The starting design was a 113-residue nanobody (VHH) modelled against pyruvate dehydrogenase E2 from Stigmatella aurantiaca.

Target sequence: MATRAPGGFVVLALKGTNTRMNVFEVNASDLAGINQLSINAPAGSLVVINIRGASATLSNLGIAMGGGINQKGILYNFVDATTLQASSIGLWGTVLAPYARVTFNNGAWDGGIYAVSMTGTAEGHLNVLRDRAACP

Starting binder sequence: EVQLVESGGGVVQPGGSLRLSCVASRIDFRMQPVAWYRQTPGNQRDWLATILSNGQSKYADSVKGRFTVSRDNAKNTVYLQMNSLRPEDTALYYCRDFFSDYWGQGTLVTVSS

Folding the sequences together gives this model.
Amino acid sequence: MATRAPGGFVVLALKGTNTRMNVFEVNASDLAGINQLSINAPAGSLVVINIRGASATLSNLGIAMGGGINQKGILYNFVDATTLQASSIGLWGTVLAPYARVTFNNGAWDGGIYAVSMTGTAEGHLNVLRDRAACP
Amino acid sequence: EVQLVESGGGVVQPGGSLRLSCVASRIDFRMQPVAWYRQTPGNQRDWLATILSNGQSKYADSVKGRFTVSRDNAKNTVYLQMNSLRPEDTALYYCRDFFSDYWGQGTLVTVSS
Repeated sequence: MATRAPGGFVVLALKGTNTRMNVFEVNASDLAGINQLSINAPAGSLVVINIRGASATLSNLGIAMGGGINQKGILYNFVDATTLQASSIGLWGTVLAPYARVTFNNGAWDGGIYAVSMTGTAEGHLNVLRDRAACP
Repeated sequence: EVQLVESGGGVVQPGGSLRLSCVASRIDFRMQPVAWYRQTPGNQRDWLATILSNGQSKYADSVKGRFTVSRDNAKNTVYLQMNSLRPEDTALYYCRDFFSDYWGQGTLVTVSS
């Protein structure tokens, strides 16, 4: 569940302690209503975020990593989205959106994107998913 | 354990400026929300400003327009630029990671003629 930071920012914090794999379940609508996603998990582990909802929007959203995890260990699994719109964000990790048309404008991604199609102006930086937890 | 160290305090005349720094000793501080507070003796800590990992920030009304929070994630450092300082800004200043209970020792700012 999201919490409020001082000043009224809404932060979704995902904290895992398993040294191998940490799995989280969120709704796409929950991501639309937050200002920051903070992911904390052990170095070398895998974080899998299962995101449900037919449409997802990631706009002006900060993503933070802690506990040793980095973008090579984070998988954003859009389970059923057919549209994914990303704008004005730095996206850290691998996006798996096998049914989605992705539009990604004004920002950057550092990881990978697997989708039906991708359009937009965002800058991409390849960082292959680590830890044998390659896509299912 | 993360340690947050505040610095940059000192004595300054009314109307002056200071820049405070908040530095974490460990990488986990990087990209976390950080908030600045201040405290006078006998009072609660007052929230001043919050900055998110992507630079989005919000301010308390008492400092809006005079204080600016910023961050340099490569240096694990958050800054508080304080301009147009007034005697009522005299206080002990703290920064804190949103997700921890840690308070540092603070850095003293004195605004006096």

Residues are numbered sequentially along each chain, not by an antibody scheme. The binder lay across several target strands and adjoining loops. Its CDR2 gathered around target Phe9 and hydrogen-bonded to Pro6, Gly7, Gln36 and Asn60, while framework Trp47 rested on target Pro6 and Gly7. CDR1 reached target Gln36, Ala64, Gly67 and Trp92, and two CDR3 phenylalanines covered the surface around target Val11. All structures and binding effects here were computed rather than measured, and may be mistaken.

## Mutant 1: S57T and K58R

In the starting design, the first reference, binder Ser57 grazed target Phe9, while Lys58 lay against Gly7 and Phe9 and hydrogen-bonded to the Gly7 backbone. Against this reference, predicted binding was about equivalent. Arg58 added a backbone bond to target Gly8, perhaps offset by losses that included a bond from binder Gln56 to target Asn60. Neither mutation was kept.

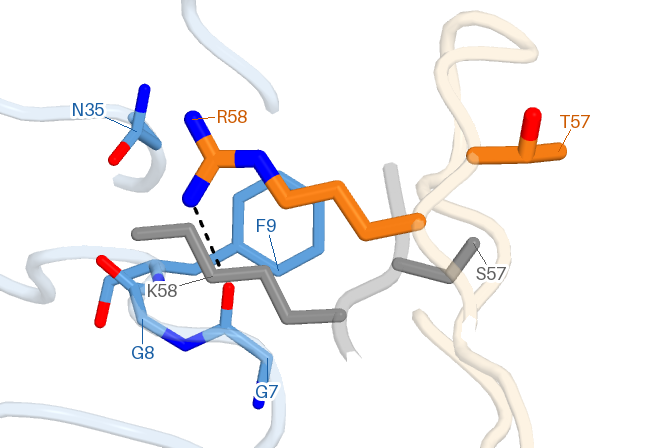
S57T and K58R (old side chains gray, new ones orange) beside target Gly7, Gly8, Phe9 and Asn35 (blue). Throughout, dashed lines are the polar contacts of just the one model drawn; the description keeps to bonds found in a majority of the models.

## Mutant 2: K58G

K58G removed the binder side chain that met target Gly7 and Phe9. With this mutation, the complex was predicted to form more readily, and the mutant became the reference. Gly58 only brushed Phe9, and binder Ser53 gained a backbone bond to target Ile63. Other contacts disappeared, however, so the contacts did not clearly explain the gain.

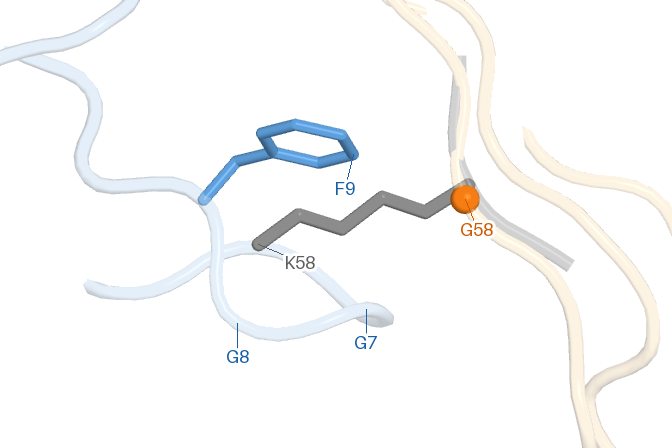
K58G beside target Gly7, Gly8 and Phe9.

## Mutant 3: Q32M and S53F

Binder Gln32 had hydrogen-bonded to target Ser38, and binder Ser53 to target Gln36 and the Ile63 backbone. The mutations were expected to leave the binder far less able to bind. No reliable pose emerged. Both replacements removed polar groups, a plausible cost, but their effects were not separated here.

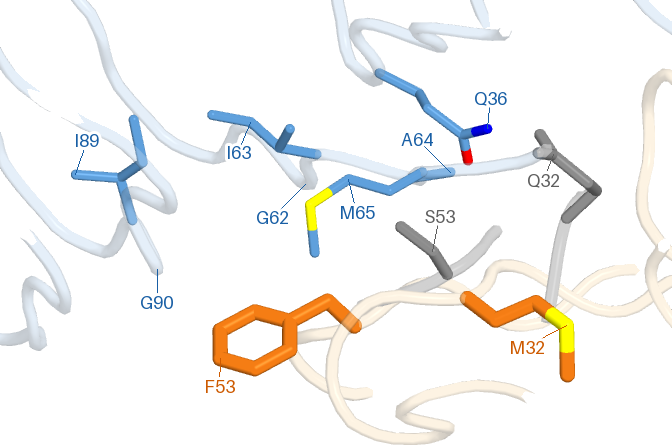
Q32M and S53F with target Gln36, Gly62, Ile63 and Ala64.

## Mutant 4: T50Y and F99Y

Binder Thr50 had bonded to the target Pro6 backbone and touched Phe9, while binder Phe99 rested on target Ala13 and Ser38. The computed verdict on binding was much worse, and the binder could not be placed with confidence. Tyrosine may have been too large for position 50, although F99Y could also have contributed.

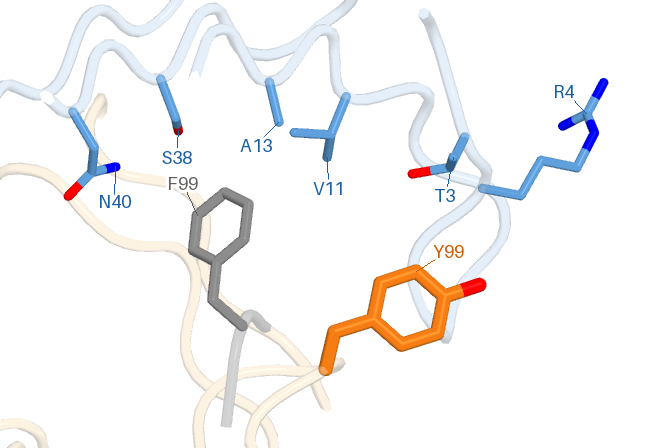
F99Y, overlaid on the earlier design's pose, with target Val11, Ala13 and Ser38.

## Mutant 5: T50R and G58F

These mutations replaced binder Thr50, which met target Pro6 and Phe9, and binder Gly58, which skimmed Phe9. Predicted affinity fell sharply relative to the reference. There was no dependable pose to inspect, but two bulky side chains may have crowded the surface around Phe9.

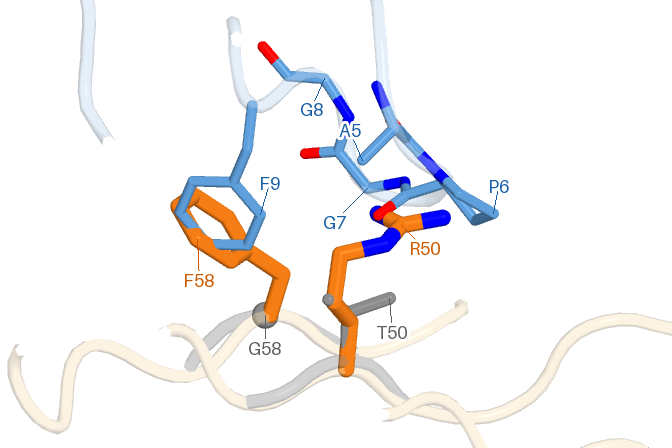
T50R and G58F, overlaid on the earlier design's pose, with target Ala5 through Phe9.

## Mutant 6: S53W and N54T

Binder Ser53 had bonded to target Gln36 and Ile63, and binder Asn54 had rested on target Gly62. Compared with the reference, modelled binding was far worse. Trp53 reached target Trp92 but made none of serine's bonds, Thr54 scarcely met Gly62, and binder Gln56 lost its backbone bond to target Asn60. The aromatic contact apparently could not compensate.

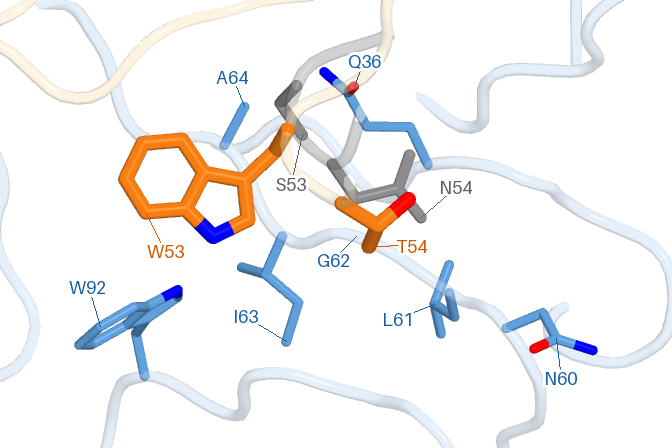
S53W and N54T with target Gln36, Asn60, Gly62, Ile63 and Trp92.

## Mutant 7: S53A

S53A removed only the hydroxyl of binder Ser53, the residue bridging target Gln36 and Ile63. The resulting complex was predicted to form less readily. Ala53 kept its backbone bond to Gln36 but lost the side-chain bonds, suggesting that the hydroxyl itself mattered and small size was not enough.

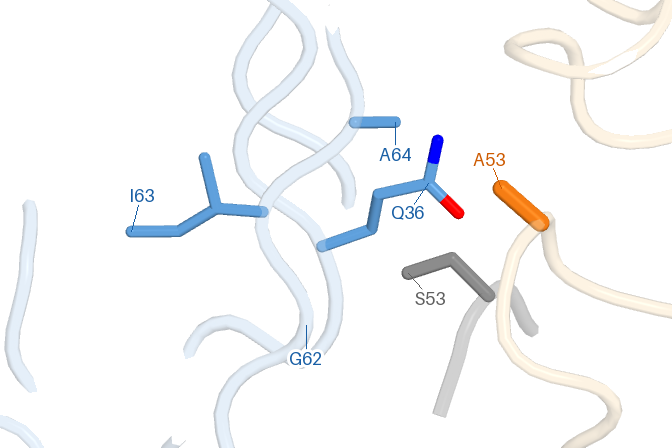
S53A beside target Gln36, Gly62, Ile63 and Ala64.

## Mutant 8: T50E and S57V

Binder Thr50 had engaged target Pro6 and Phe9, whereas binder Ser57 hardly reached Phe9. This pair was expected to make the binder less able to bind. The pose shifted, leaving both new residues with only marginal contacts. Despite new packing elsewhere, hydrogen bonds to target Pro6, Gln36 and Asn60 were lost. Glutamate normally cannot donate a bond to a backbone carbonyl, which may have contributed.

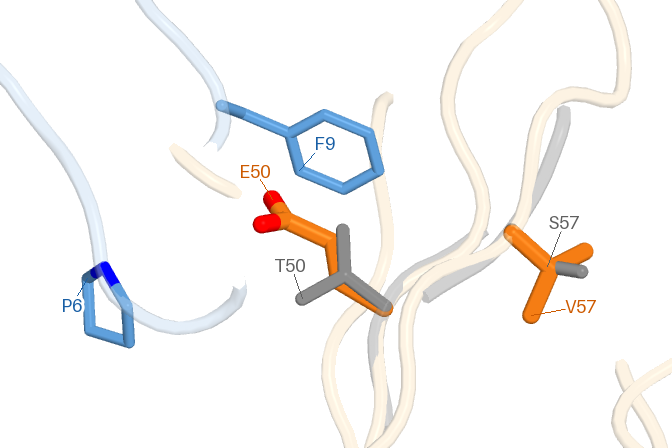
T50E and S57V near target Pro6 and Phe9, with the old binder overlaid on the new pose.

## Mutant 9: L52Y

Binder Leu52 had nestled against target Phe9 and Asn35. For L52Y, the prediction was greatly worsened binding. No trustworthy pose was obtained, but the longer, rigid tyrosine probably did not fit the space that leucine occupied.

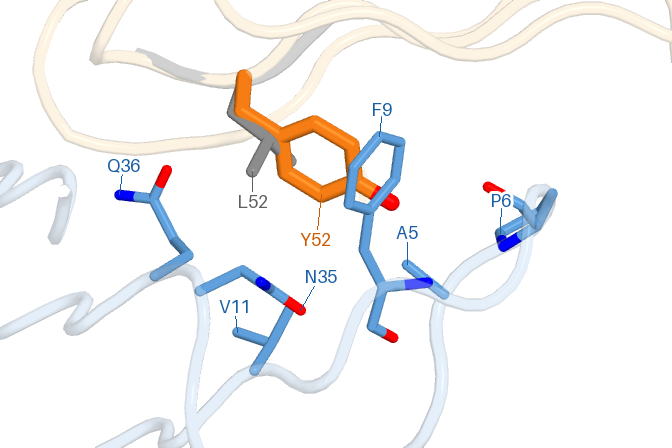
L52Y, overlaid on the earlier design's pose, with target Phe9, Asn35 and Gln36.

## Mutant 10: S53D and F99Y

Binder Ser53 had linked target Gln36 and Ile63, and binder Phe99 had covered target Ala13 and Ser38. Computed affinity dropped below that of the reference. In a shifted pose, Asp53 touched target Gly62 and bonded to Ile63 and Trp92, while Tyr99 lay on target Ser38 and Ala64. Losing the bonds from position 53 to target Gln36 and from binder Thr50 to target Pro6 may have outweighed these contacts.

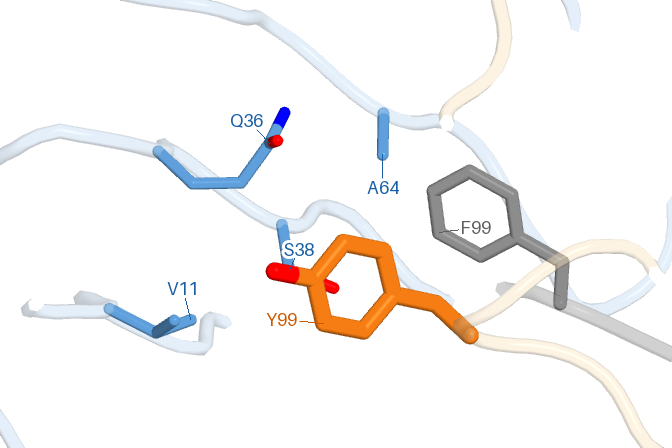
F99Y near target Val11, Gln36, Ser38 and Ala64, with the old binder overlaid on the new pose.

## Mutant 11: S53F

S53F, now alone, replaced the binder serine bonded to target Gln36 and Ile63. Predicted binding was worse than for the reference. Phe53 found no stable partner, and binder Gln56 lost its backbone bond to target Asn60. The missing serine bonds again offered a likely reason, and the larger decline in mutant 3 suggested that Q32M had added a penalty there.

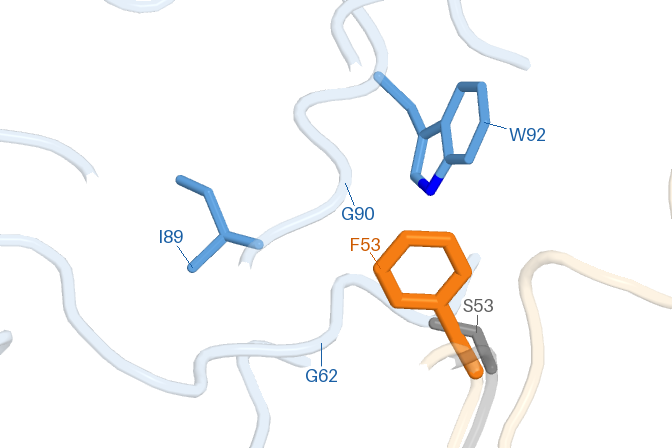
S53F near target Gly62, Ile89, Gly90 and Trp92, with the old binder overlaid on the new pose.

## Mutant 12: R30V and M31L

In CDR1, Arg30 had leaned on target Trp92, and Met31 only grazed target Ala64 in the reference. With both mutations, the complex was predicted to form more readily, and they joined K58G in the new reference. Val30 and Leu31 merely brushed target Met65 and Ala64, respectively, so the contacts neither explained the gain nor assigned it to one mutation.

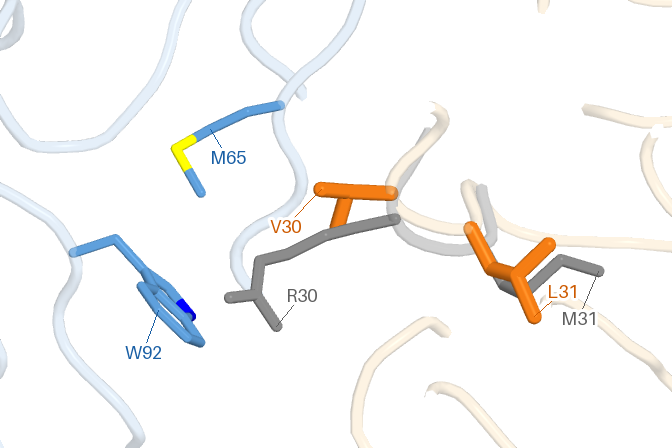
R30V and M31L with target Met65 and Trp92.

## Mutant 13: G58R and F98G

Binder Gly58 had scarcely met target Phe9, while binder Phe98 lay on target Ala5 and Val11. The mutant was expected to be better able to bind, and it became the reference. Arg58 bonded to the target Gly7 and Gly8 backbones and lay against Phe9. Gly98 made little contact, but binder Leu31, Pro33 and Ala35 newly met target Asn40, Ala5 and Pro6, respectively. Removing the ring may have let the binder settle closer while arginine held the loop, although neither effect was isolated.

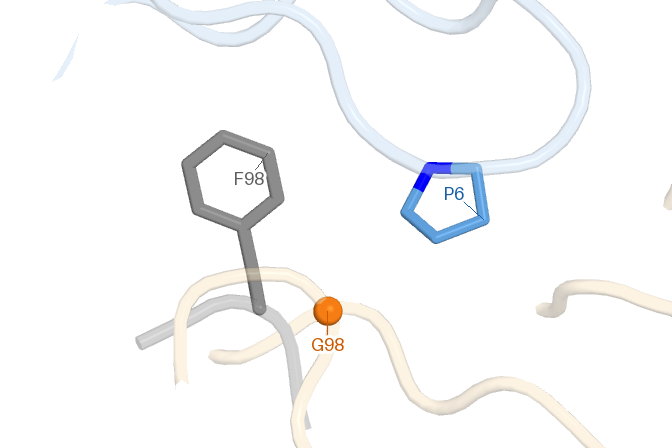
F98G near target Pro6, with the old binder overlaid on the new pose.

## Mutant 14: P33I

Binder Pro33 had rested on target Ala5. With P33I, predicted binding held about steady, and the mutation was not kept. Ile33 met target Val11 and Gln36, and binder Gln32 gained bonds to target Ser38 and Asn40. Binder Leu31, however, lost some packing and its bond to Gln36, suggesting an even trade within CDR1.

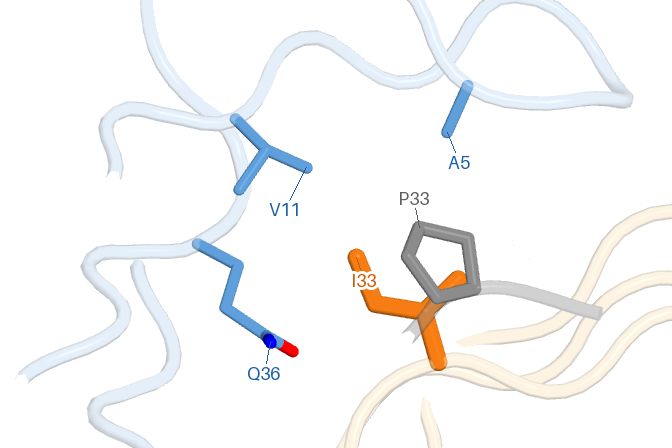
P33I beside target Ala5, Val11 and Gln36.

## Mutant 15: L31V

Binder Leu31 had spanned target Asn40, Ala64, Met65 and Gly66, with its backbone bonded to Gln36. For L31V, modelled affinity fell relative to the reference. Val31 retained the bond and touched Ala64 and Met65, but was apparently too short to reach Asn40 and Gly66.

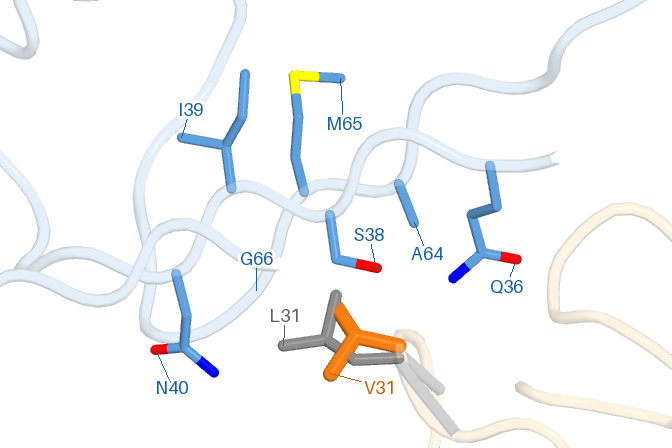
L31V with target Gln36, Asn40, Ala64, Met65 and Gly66.

## Mutant 16: Q56N and G98F

Binder Gln56 had touched target Phe9 and bonded to the Asn35 backbone, while binder Gly98 skimmed target Ala5 and Pro6. Against the reference, computed binding was worse. The shorter Asn56 kept Phe9 but lost the bond. Phe98 covered target Thr3, Arg4, Ala5 and Val11, yet binder Pro33 and Phe99 lost contacts on that strand. Either the missing bond or displacement by the ring could have been responsible.

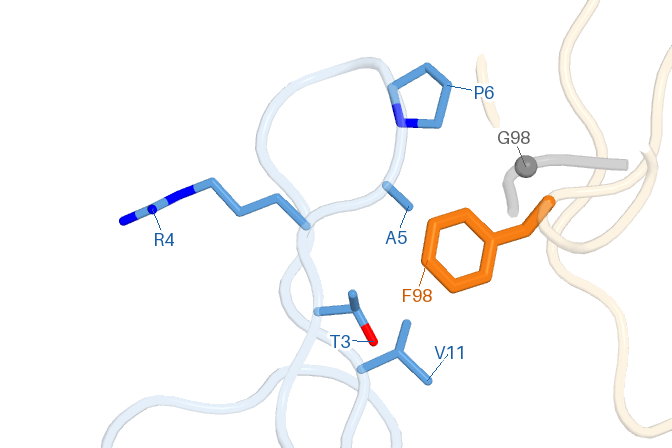
G98F with target Thr3, Arg4, Ala5, Pro6 and Val11.

## Mutant 17: L31N

L31N put a similarly sized polar side chain where binder Leu31 had covered target Asn40 and Ala64 through Gly66. The complex was predicted to form less readily. Asn31 kept its backbone bond to target Gln36 and added a bond to the Met65 backbone, which apparently could not replace leucine's nonpolar packing.

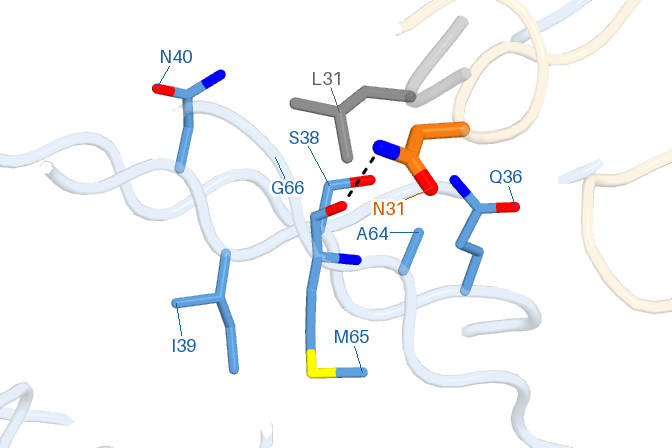
L31N with target Gln36, Asn40, Ala64, Met65 and Gly66.

## Final design and target preferences

The best design was mutant 13, which differed from the start by R30V, M31L, K58R and F98G. Its interface was confidently modelled, and its predicted binding was far better than that of the start.

Final binder sequence: EVQLVESGGGVVQPGGSLRLSCVASRIDFVLQPVAWYRQTPGNQRDWLATILSNGQSRYADSVKGRFTVSRDNAKNTVYLQMNSLRPEDTALYYCRDGFSDYWGQGTLVTVSS

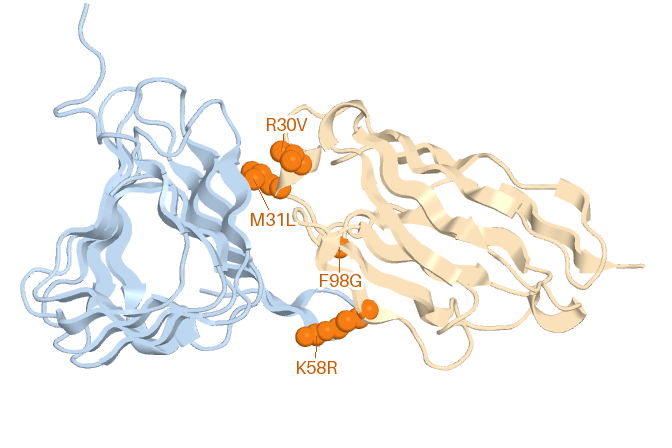
The final complex, with the target pale blue, the binder pale orange and side chains differing from the start as orange spheres.

The predictions favored a binder whose CDR2 enclosed target Phe9 and bonded to nearby backbone: a compact hydrogen-bond donor at Thr50, an aliphatic side chain at Leu52 and, less certainly, the reach of Gln56. Binder Ser53, bonded to target Gln36, outperformed every replacement tried. In CDR1, position 31 favored leucine over shorter or polar residues for spanning target Asn40 and Ala64 through Gly66. Binder Arg58 and Gly98 were favored as a pair, with Trp47 and Phe99 supplying aromatic packing on the target's N-terminal strand and loop.

The predictions disfavored aromatics at binder positions 52 and 53. Bulky or charged residues at 50 and tyrosine at 99 also fared poorly, although they were tested only in double mutants. Overall, the models favored preserving the close fit and existing hydrogen bonds over adding contacts at their expense.